# Designing an antibody Fv against 6-carboxy-5,6,7,8-tetrahydropterin synthase

The target is 6-carboxy-5,6,7,8-tetrahydropterin synthase from an unclassified Gemmatimonadota bacterium.

Target sequence: MGYLTRVVEFTATHRFPDQPEFAGATKDHSHRYRCLVTIKGAFDPARRGVMSLKAFDALLEREIVARFDGRHINEDIAAFAAGSWLATGEALAVYVWDRIVAAGLPQGVALHGVRIEESPHLYSEYYGER

Starting Fv, with heavy (HC) and light (LC) chains each numbered sequentially: VH: QVQLQQSGPELVRPGASVKMSCKASGYTFTDYLMHWVKQRPGQALEWIGMINTENDIATLNQKFRGKATLNVDKSSNTAYMQLSSLTSEDSAVYYCARQDTPTAYWGQGTTLTVSS VL: DIQMTQSPASLSASVGETVTITCRASENIDNRLTWYQQKQGKSPQLLVYNAYKLAEGVPSRFSGSGSGTQFSLKINSLQPEDFGGYFCQHSYSNLSTFGGGTKLEVK

Predicted starting complex, target first:
Amino acid sequence: MGYLTRVVEFTATHRFPDQPEFAGATKDHSHRYRCLVTIKGAFDPARRGVMSLKAFDALLEREIVARFDGRHINEDIAAFAAGSWLATGEALAVYVWDRIVAAGLPQGVALHGVRIEESPHLYSEYYGER
Amino acid sequence: QVQLQQSGPELVRPGASVKMSCKASGYTFTDYLMHWVKQRPGQALEWIGMINTENDIATLNQKFRGKATLNVDKSSNTAYMQLSSLTSEDSAVYYCARQDTPTAYWGQGTTLTVSS
Amino acid sequence: DIQMTQSPASLSASVGETVTITCRASENIDNRLTWYQQKQGKSPQLLVYNAYKLAEGVPSRFSGSGSGTQFSLKINSLQPEDFGGYFCQHSYSNLSTFGGGTKLEVK
Repeated sequence: MGYLTRVVEFTATHRFPDQPEFAGATKDHSHRYRCLVTIKGAFDPARRGVMSLKAFDALLEREIVARFDGRHINEDIAAFAAGSWLATGEALAVYVWDRIVAAGLPQGVALHGVRIEESPHLYSEYYGER
Repeated sequence: QVQLQQSGPELVRPGASVKMSCKASGYTFTDYLMHWVKQRPGQALEWIGMINTENDIATLNQKFRGKATLNVDKSSNTAYMQLSSLTSEDSAVYYCARQDTPTAYWGQGTTLTVSS
Repeated sequence: DIQMTQSPASLSASVGETVTITCRASENIDNRLTWYQQKQGKSPQLLVYNAYKLAEGVPSRFSGSGSGTQFSLKINSLQPEDFGGYFCQHSYSNLSTFGGGTKLEVK
């Protein structure tokens, strides 16, 4: 059983509701997000890794970077728009997990975890438990 | 490959209601907001409102509150707009649009004629 | 609601000229301003988003500028296919409004 992690980055804008627990974050602000996606599966040291890196990069570009980069999460993305999820790091991690699962991984490959880093000192993780 | 196919032209009498559709294909319907836009002949575009296709919550231009109702059917990837209490001022082409960047997709328009 | 004032409403120009169309928002909308081109009888087509970014396939003779409340679309060296309608649109705080439009006609 091997574990393979790929990191992608994107810049996006978000805000939180105007409520006391979100003071200081209720206006639009941007982050350079790092998204770490870990997959697991069998591999053959003589023949192949867990998944083609080219295929893995293409999946993450399509499902994560193209979705978020240059966008306002609360205005542009239905899952986070009015009446939907808060654009927290935890919610972003769940959203990314759900997109990768829906897009599908090769037979014998499973999603292990998604980590969203908003800053050098703050990250959120999701491992598929609901 | 993204396509928004709108329902055909409508000819109706004043006071009636009409419901028009916008069927989406080539993408995941619930990922994007759906907008509705009115344009009278030779006039500017007017934003009617938008609907969040994930949670069914609509946001309307105040001018169209009580006039327009927006809905979606996720199982058929179709957005709907109903216009009520029709008058001649409602005669226009109506567009649905997915207005994401860096691309935008517009339906072909539905022509509504309100004639006494 | 945010009002969008677009000017001029009508503009005559010759092929090869440079023209500028403006939009003013009644409130700050940051860079949430979009420009469309609309040929008669057709659906609008995206030109510029986020005030200054060209949409895919749009010629570089088009440019957008501005932020806050004042925005411009500039068309350098007009081509025959550039004549038609132009509209701005804001999208901010889950609301949207179009400008009144500009008809660009050949002189």

Every structure here is a computed model, and every binding outcome is a prediction rather than a measurement.

## Candidate 1

Q: With HC D31S and LC N94D, is the Fv predicted to bind worse than the starting design, our running best?

A: Yes, far worse. HC D31, in CDR-H1, normally makes a backbone hydrogen bond with target R67 and a salt bridge with target R99. LC N94, in CDR-L3, makes a backbone hydrogen bond with target E75. The variant has no reliable pose. Serine cannot form the salt bridge, and aspartate brings negative charge near E75, so either substitution could be responsible.

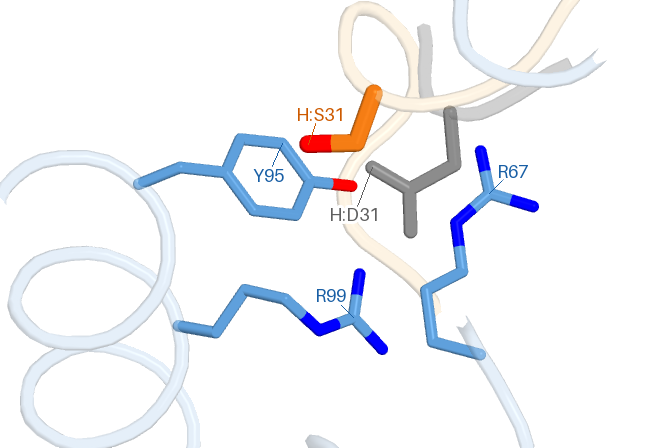
HC D31S is shown with target R67, Y95 and R99, with the old side chain gray, the new one orange and target residues blue. Dashes in these pictures mark polar contacts in a single prediction; the discussion ignores those that don't recur across predictions.

## Candidate 2

Q: True or false: with HC N52R, predicted binding falls below that of the running best.

A: True, it falls a long way. HC N52, in CDR-H2, rests against a target loop at A78 and hydrogen-bonds to the A78 backbone and to S84. With arginine, the model finds no convincing placement. A long, charged side chain probably cannot fit so close to this loop.

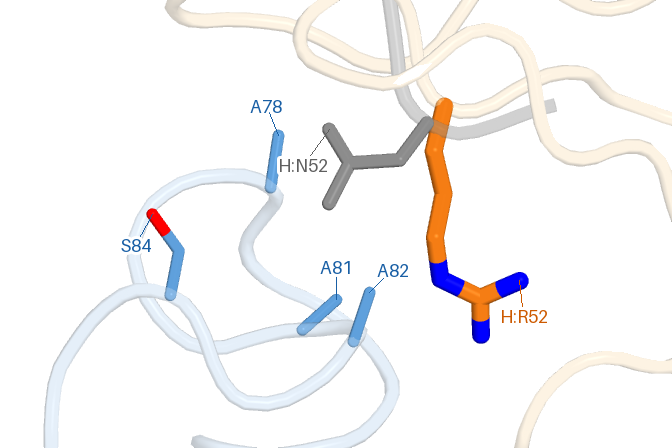
HC N52R is shown with target A78, A81, A82 and S84.

## Candidate 3

Q: Can you tell me how predicted binding shifts, if at all, with HC N55I?

A: It shifts sharply downward. HC N55, also in CDR-H2, hydrogen-bonds to target S84 and the backbone of A82 and G83. Isoleucine's side chain can make no such bonds, which may be why the variant has no dependable pose.

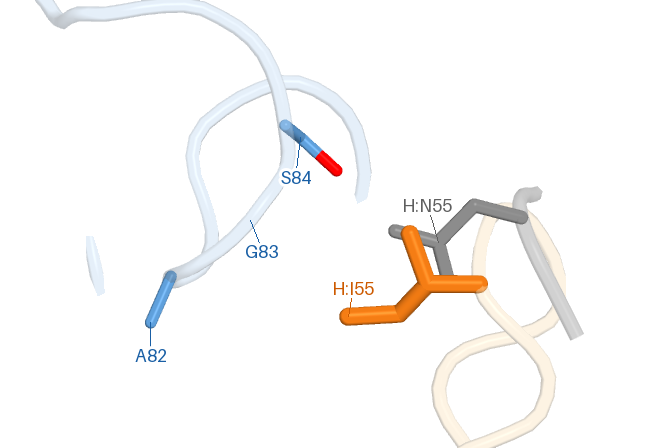
HC N55I is shown with target A82, G83 and S84.

## Candidate 4

Q: If we introduce HC L33K and LC N50S, should we expect improvement?

A: No, expect a steep decline. HC L33, in CDR-H1, sits against target A78, while LC N50, in CDR-L2, only grazes target G70. The resulting complex is too uncertain to read. Burying a lysine against alanine seems the likelier problem, though neither substitution is tested alone.

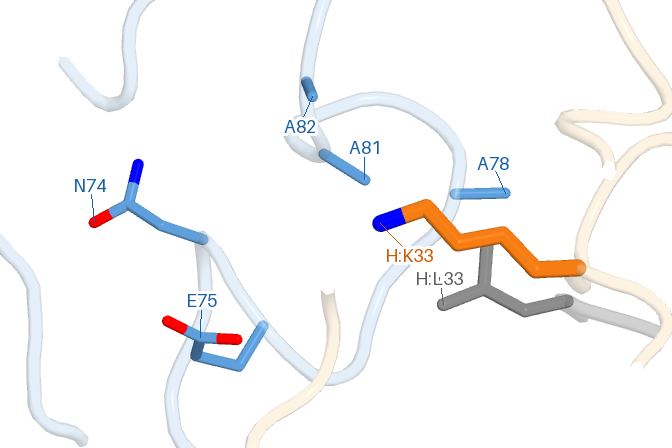
HC L33K, overlaid on the earlier design's pose, is shown with target N74, E75, A78, A81 and A82.

## Candidate 5

Q: Is the variant with HC N52K and HC T101N a stronger predicted binder than the running best?

A: No, it is much weaker, and no trustworthy pose emerges. Like arginine, lysine puts a long cation where HC N52 meets target A78 and S84. HC T101, in CDR-H3, has a backbone hydrogen bond to target R71 in the running best, so its replacement may also contribute.

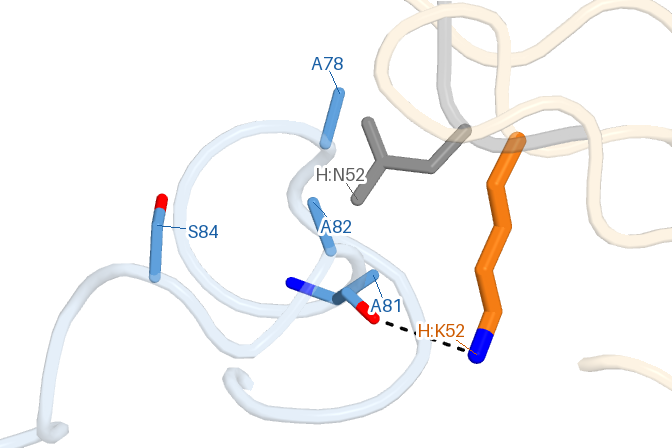
HC N52K is shown with target A78, A81, A82 and S84.

## Candidate 6

Q: Would HC T30S and LC S93G disrupt binding in the model?

A: No, predicted binding looks about the same. HC position 30 only brushes target A78 with either side chain. LC G93 keeps serine's backbone hydrogen bond to target E75, a bond that needs no side chain. HC T101 adds a hydrogen bond to target R71 and LC R32 a salt bridge to E75, without clear benefit. The starting design remains the running best.

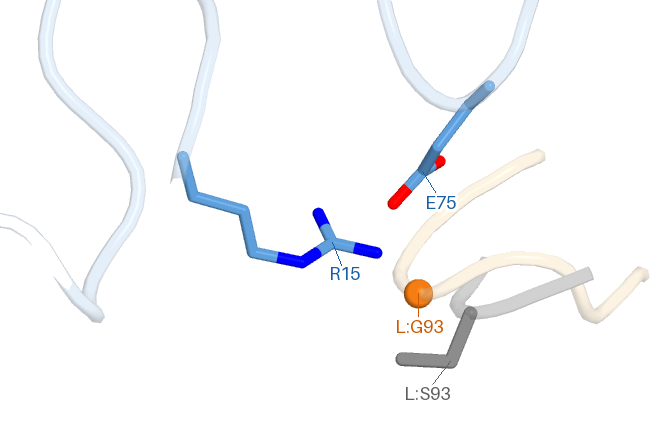
LC S93G is shown with target R15 and E75.

## Candidate 7

Q: Is the Fv a worse predicted binder after LC R32N and LC N50T?

A: Yes, much worse, with no settled pose. LC R32, in CDR-L1, forms a salt bridge with target D76 that neutral asparagine cannot replace. LC N50 has only its faint contact with target G70. Losing the charge is a plausible cause, but the paired substitutions leave that unproven.

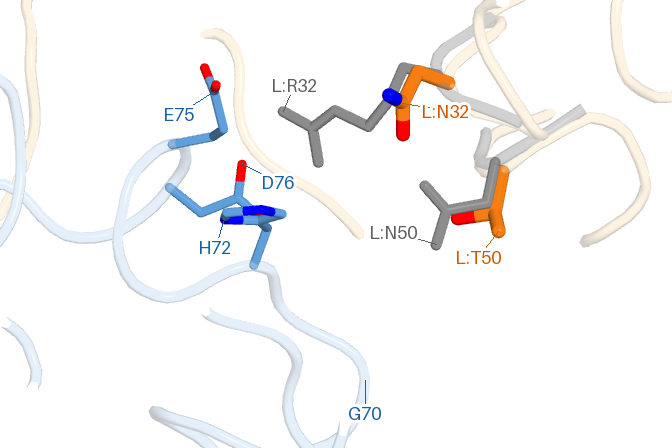
LC R32N and LC N50T, overlaid on the earlier design's pose, are shown with target G70, H72, E75 and D76.

## Candidate 8

Q: True or false: with HC D31Y and LC D30N, the Fv is no longer expected to bind as well as the running best.

A: True, it is expected to bind less well. HC Y31 gives up aspartate's bonds to target R67 and R99, instead lying against target Y95 and D98 and hydrogen-bonding to D98. LC N30 removes a like-charge pairing with target D28 but makes no lasting contact. That relief and the aromatic packing apparently do not repay the lost bonds.

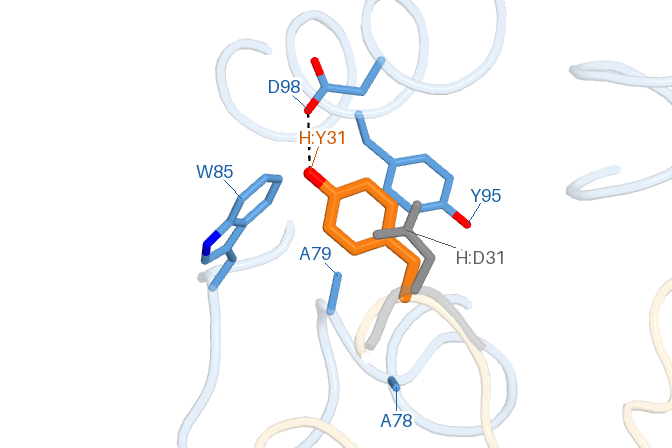
HC D31Y, with the old binder overlaid on the new pose, is shown with target A78, A79, W85, Y95 and D98.

## Candidate 9

Q: How does predicted binding shift, if at all, with HC T101V and LC S93I?

A: It shifts far downward, and the pose becomes unreliable. HC T101 and LC S93 use their backbones to bond with target R71 and E75, respectively, so those contacts alone do not explain the drop. Both substitutions remove a hydroxyl, and greasy, branched side chains may sit poorly beside these charged residues.

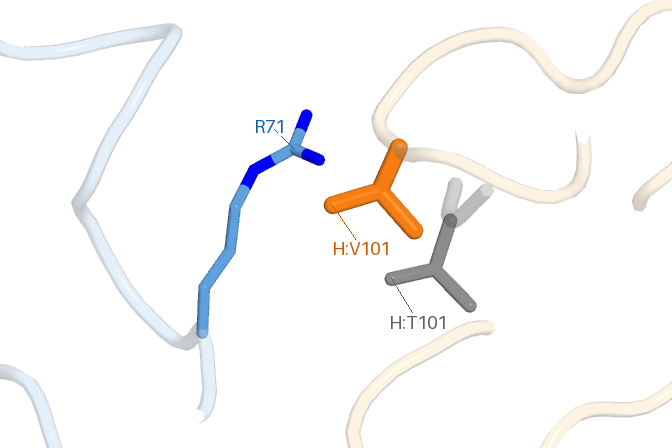
HC T101V is shown with target R71.

## Candidate 10

Q: If we introduce HC T101E and LC N94S, should we expect the binder to improve?

A: No, expect a large decline. HC T101 and LC N94 make backbone hydrogen bonds to target R71 and E75, respectively, and the variant has no credible placement. Glutamate might seem a natural partner for R71, but target D69 and D76 make this region acidic too. We cannot separate its effect from the serine's.

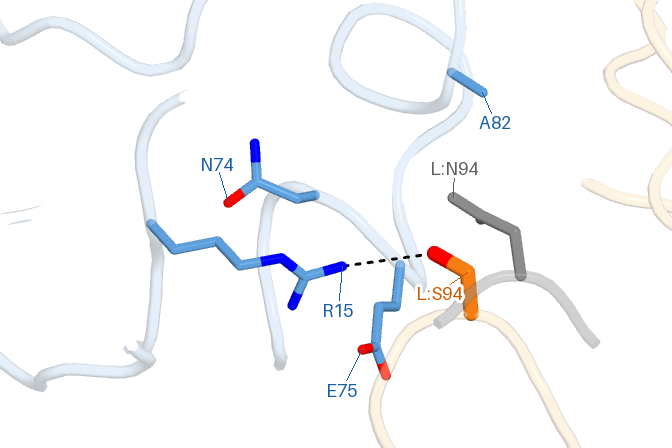
LC N94S is shown with target R15, N74, E75 and A82.

## Candidate 11

Q: Is the HC N52S variant a stronger predicted binder than the running best?

A: Yes, stronger. Serine keeps the hydrogen bond to the target A78 backbone, while giving up packing on A78 and the bond to S84. HC N55 loses its bond to target A82 but settles against S84, and HC E54 meets target A79. LC Y92 gains a hydrogen bond to target D28, and the repulsion between LC D30 and D28 disappears.

A small polar residue seems to fit where arginine does not, and the gain may come from these wider adjustments. This becomes the running best.

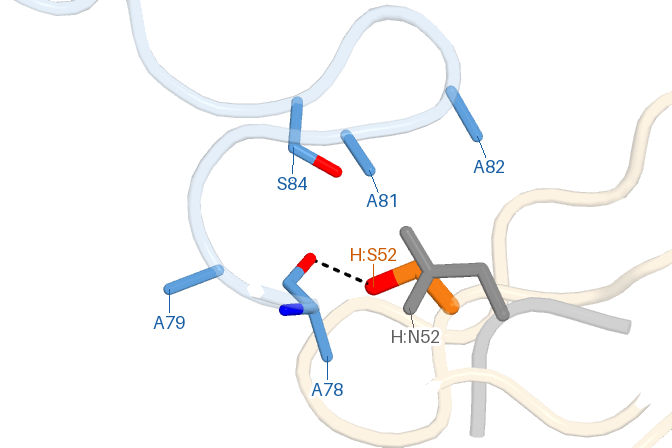
HC N52S is shown with target A78, A79, A81, A82 and S84.

## Candidate 12

Q: Would LC R32W disrupt predicted binding?

A: Yes, severely. LC R32 has no persistent target contact in the running best, and the variant has no reliable pose, so contacts do not explain this. Tryptophan may be too bulky, or the positive charge may matter near the target's acidic residues.

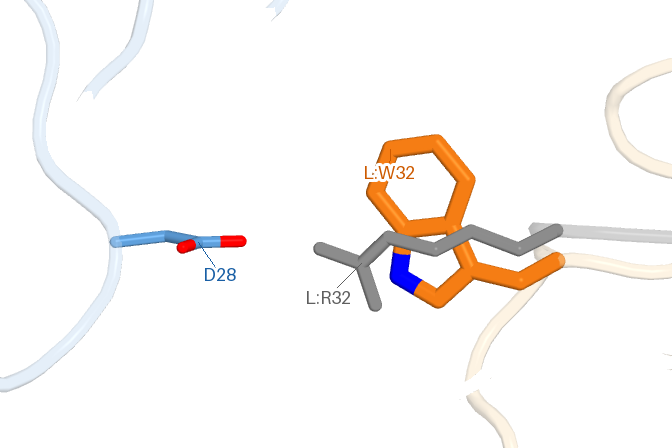
LC R32W, overlaid on the earlier design's pose, is shown with target D28.

## Candidate 13

Q: Is the Fv a worse predicted binder after HC E54L and HC P102R?

A: No, it is predicted to bind better. In CDR-H2, HC L54 covers target A78 and A79 as glutamate did, but offers these alanines a nonpolar partner. In CDR-H3, HC P102 has no regular contact, whereas R102 forms a salt bridge with target D69, hydrogen-bonds to its backbone and lies along G70 and R71, despite sharing R71's charge.

HC L33 gains packing on target D76 and I77, and HC N55 regains its A82 bond but no longer packs against S84. The bonds from HC S52 to A78 and LC Y92 to D28 are lost. Either substitution could drive the gain, and both enter the running best.

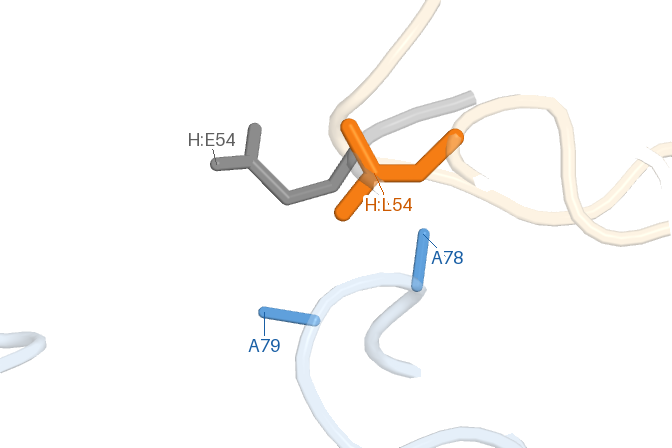
HC E54L is shown with target A78 and A79.

## Candidate 14

Q: True or false: with HC N55Y, predicted binding no longer matches the running best.

A: True, it is far poorer. Tyrosine leans on target A79 and S84 and hydrogen-bonds to W85, but abandons asparagine's bonds to S84 and the A82 backbone. Together with the isoleucine result, this suggests the loop needs a compact hydrogen-bonding partner here.

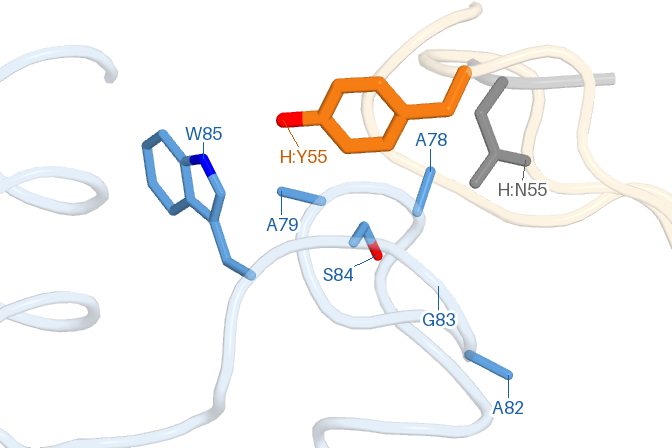
HC N55Y is shown with target A78, A79, A82, G83, S84 and W85.

## Candidate 15

Q: Can you tell me which way predicted binding moves, if at all, with HC S52N and LC S93N?

A: It moves upward. HC S52 by now only skims target A78 and A81. Restored asparagine packs against A78 and hydrogen-bonds to S84 and the A78 and A82 backbone. LC N93 keeps the backbone bond to target E75 and adds a hydrogen bond to target R15, while LC N94 loses its own bond to R15. LC Y92 now rests on R15, and HC L33 shifts from target D76 and I77 to A81.

Both substitutions enter the running best, though neither can claim the credit alone. The best residue at HC 52 may depend on its neighbors.

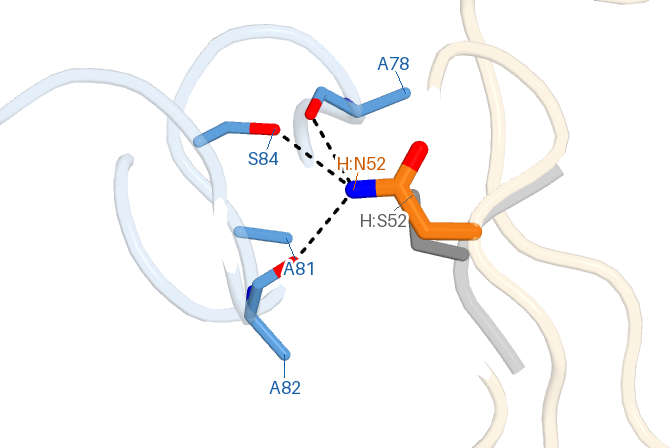
HC S52N is shown with target A78, A81, A82 and S84.

## Candidate 16

Q: If we introduce HC R102P and LC N94S, should we expect improvement?

A: No, expect a major decline. Proline loses arginine's bonds to target D69 and makes only glancing contact with G70 and R71. HC D31 also loses its bond to target R67, and HC D100 no longer packs against R71 or sits near the like charge of D76. LC S94 keeps the backbone bond to target E75. The contacts point toward the lost arginine, but LC N94S also appears in candidate 10 and may share the blame.

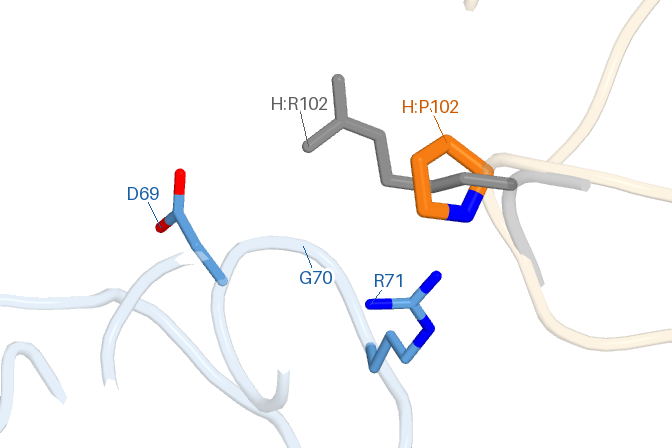
HC R102P is shown with target D69, G70 and R71.

## Candidate 17

Q: Is the variant with HC D31Q and HC D100H a stronger predicted binder than the running best?

A: No, weaker. HC Q31 keeps a backbone bond to target A78, touches Y95 and R99 and hydrogen-bonds to Y95, but loses the R67 bond and R99 salt bridge. In CDR-H3, HC H100 still lies against target R71 and D76, escapes repulsion from D76, and adds packing and a hydrogen bond at R67. However, it forfeits the R71 salt bridge.

HC T101 and T103 gain contacts with R71, while HC N52 loses its A82 bond. The new neutral contacts apparently cannot replace the charge pairs, and the running best stands.

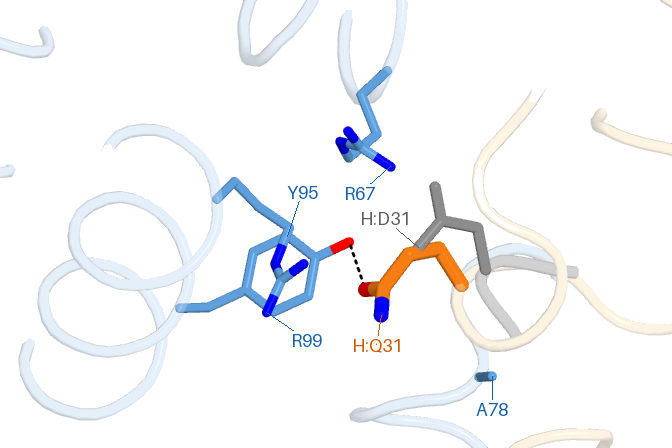
HC D31Q is shown with target R67, A78, Y95 and R99.

## The final design

Candidate 15 is the best overall, with a confidently modeled interface and far better predicted binding than the start. It carries HC E54L, HC P102R and LC S93N, with HC 52 back to asparagine.

Final sequence: VH: QVQLQQSGPELVRPGASVKMSCKASGYTFTDYLMHWVKQRPGQALEWIGMINTLNDIATLNQKFRGKATLNVDKSSNTAYMQLSSLTSEDSAVYYCARQDTRTAYWGQGTTLTVSS VL: DIQMTQSPASLSASVGETVTITCRASENIDNRLTWYQQKQGKSPQLLVYNAYKLAEGVPSRFSGSGSGTQFSLKINSLQPEDFGGYFCQHSYNNLSTFGGGTKLEVK

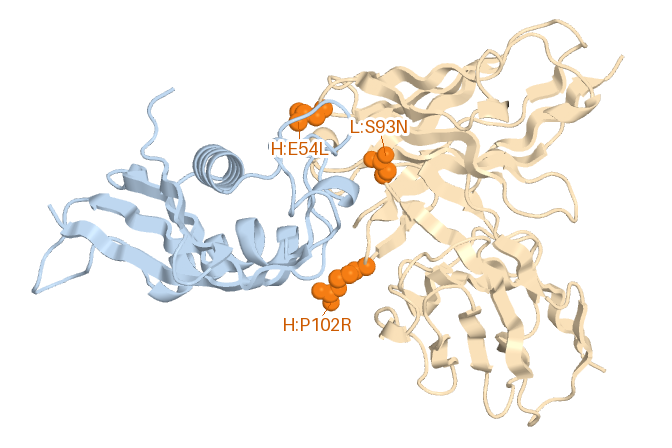
The whole final complex is shown with the target pale blue, the binder pale orange and side chains that differ from the start as orange spheres.

## What this target wants from a binder

Along the target's A78 to S84 loop, the predictions favor compact polar side chains for hydrogen bonding and nonpolar ones for covering the alanines. HC N52 and N55 supply the bonds, with serine a context-dependent alternative at 52, while HC L33, L54 and I57 supply the packing.

At the charged patches, they favor opposite charges: HC D31 for target R99, HC D100 for R71, HC R102 for D69 and LC R32 for D28 or another nearby acid. HC Y32 rests on target R67, and HC T101 hydrogen-bonds to D76. In CDR-L3, LC N93 and N94 hold target E75 through backbone bonds, while LC Y92 and N93 engage R15.

The predictions argue against long cations at HC 52, isoleucine or tyrosine at HC 55, and tryptophan at LC 32. With less certainty, since the substitutions come in pairs, they also disfavor lysine at HC 33, isoleucine at LC 93, replacing HC T101 or LC N94, and trading salt bridges for neutral contacts.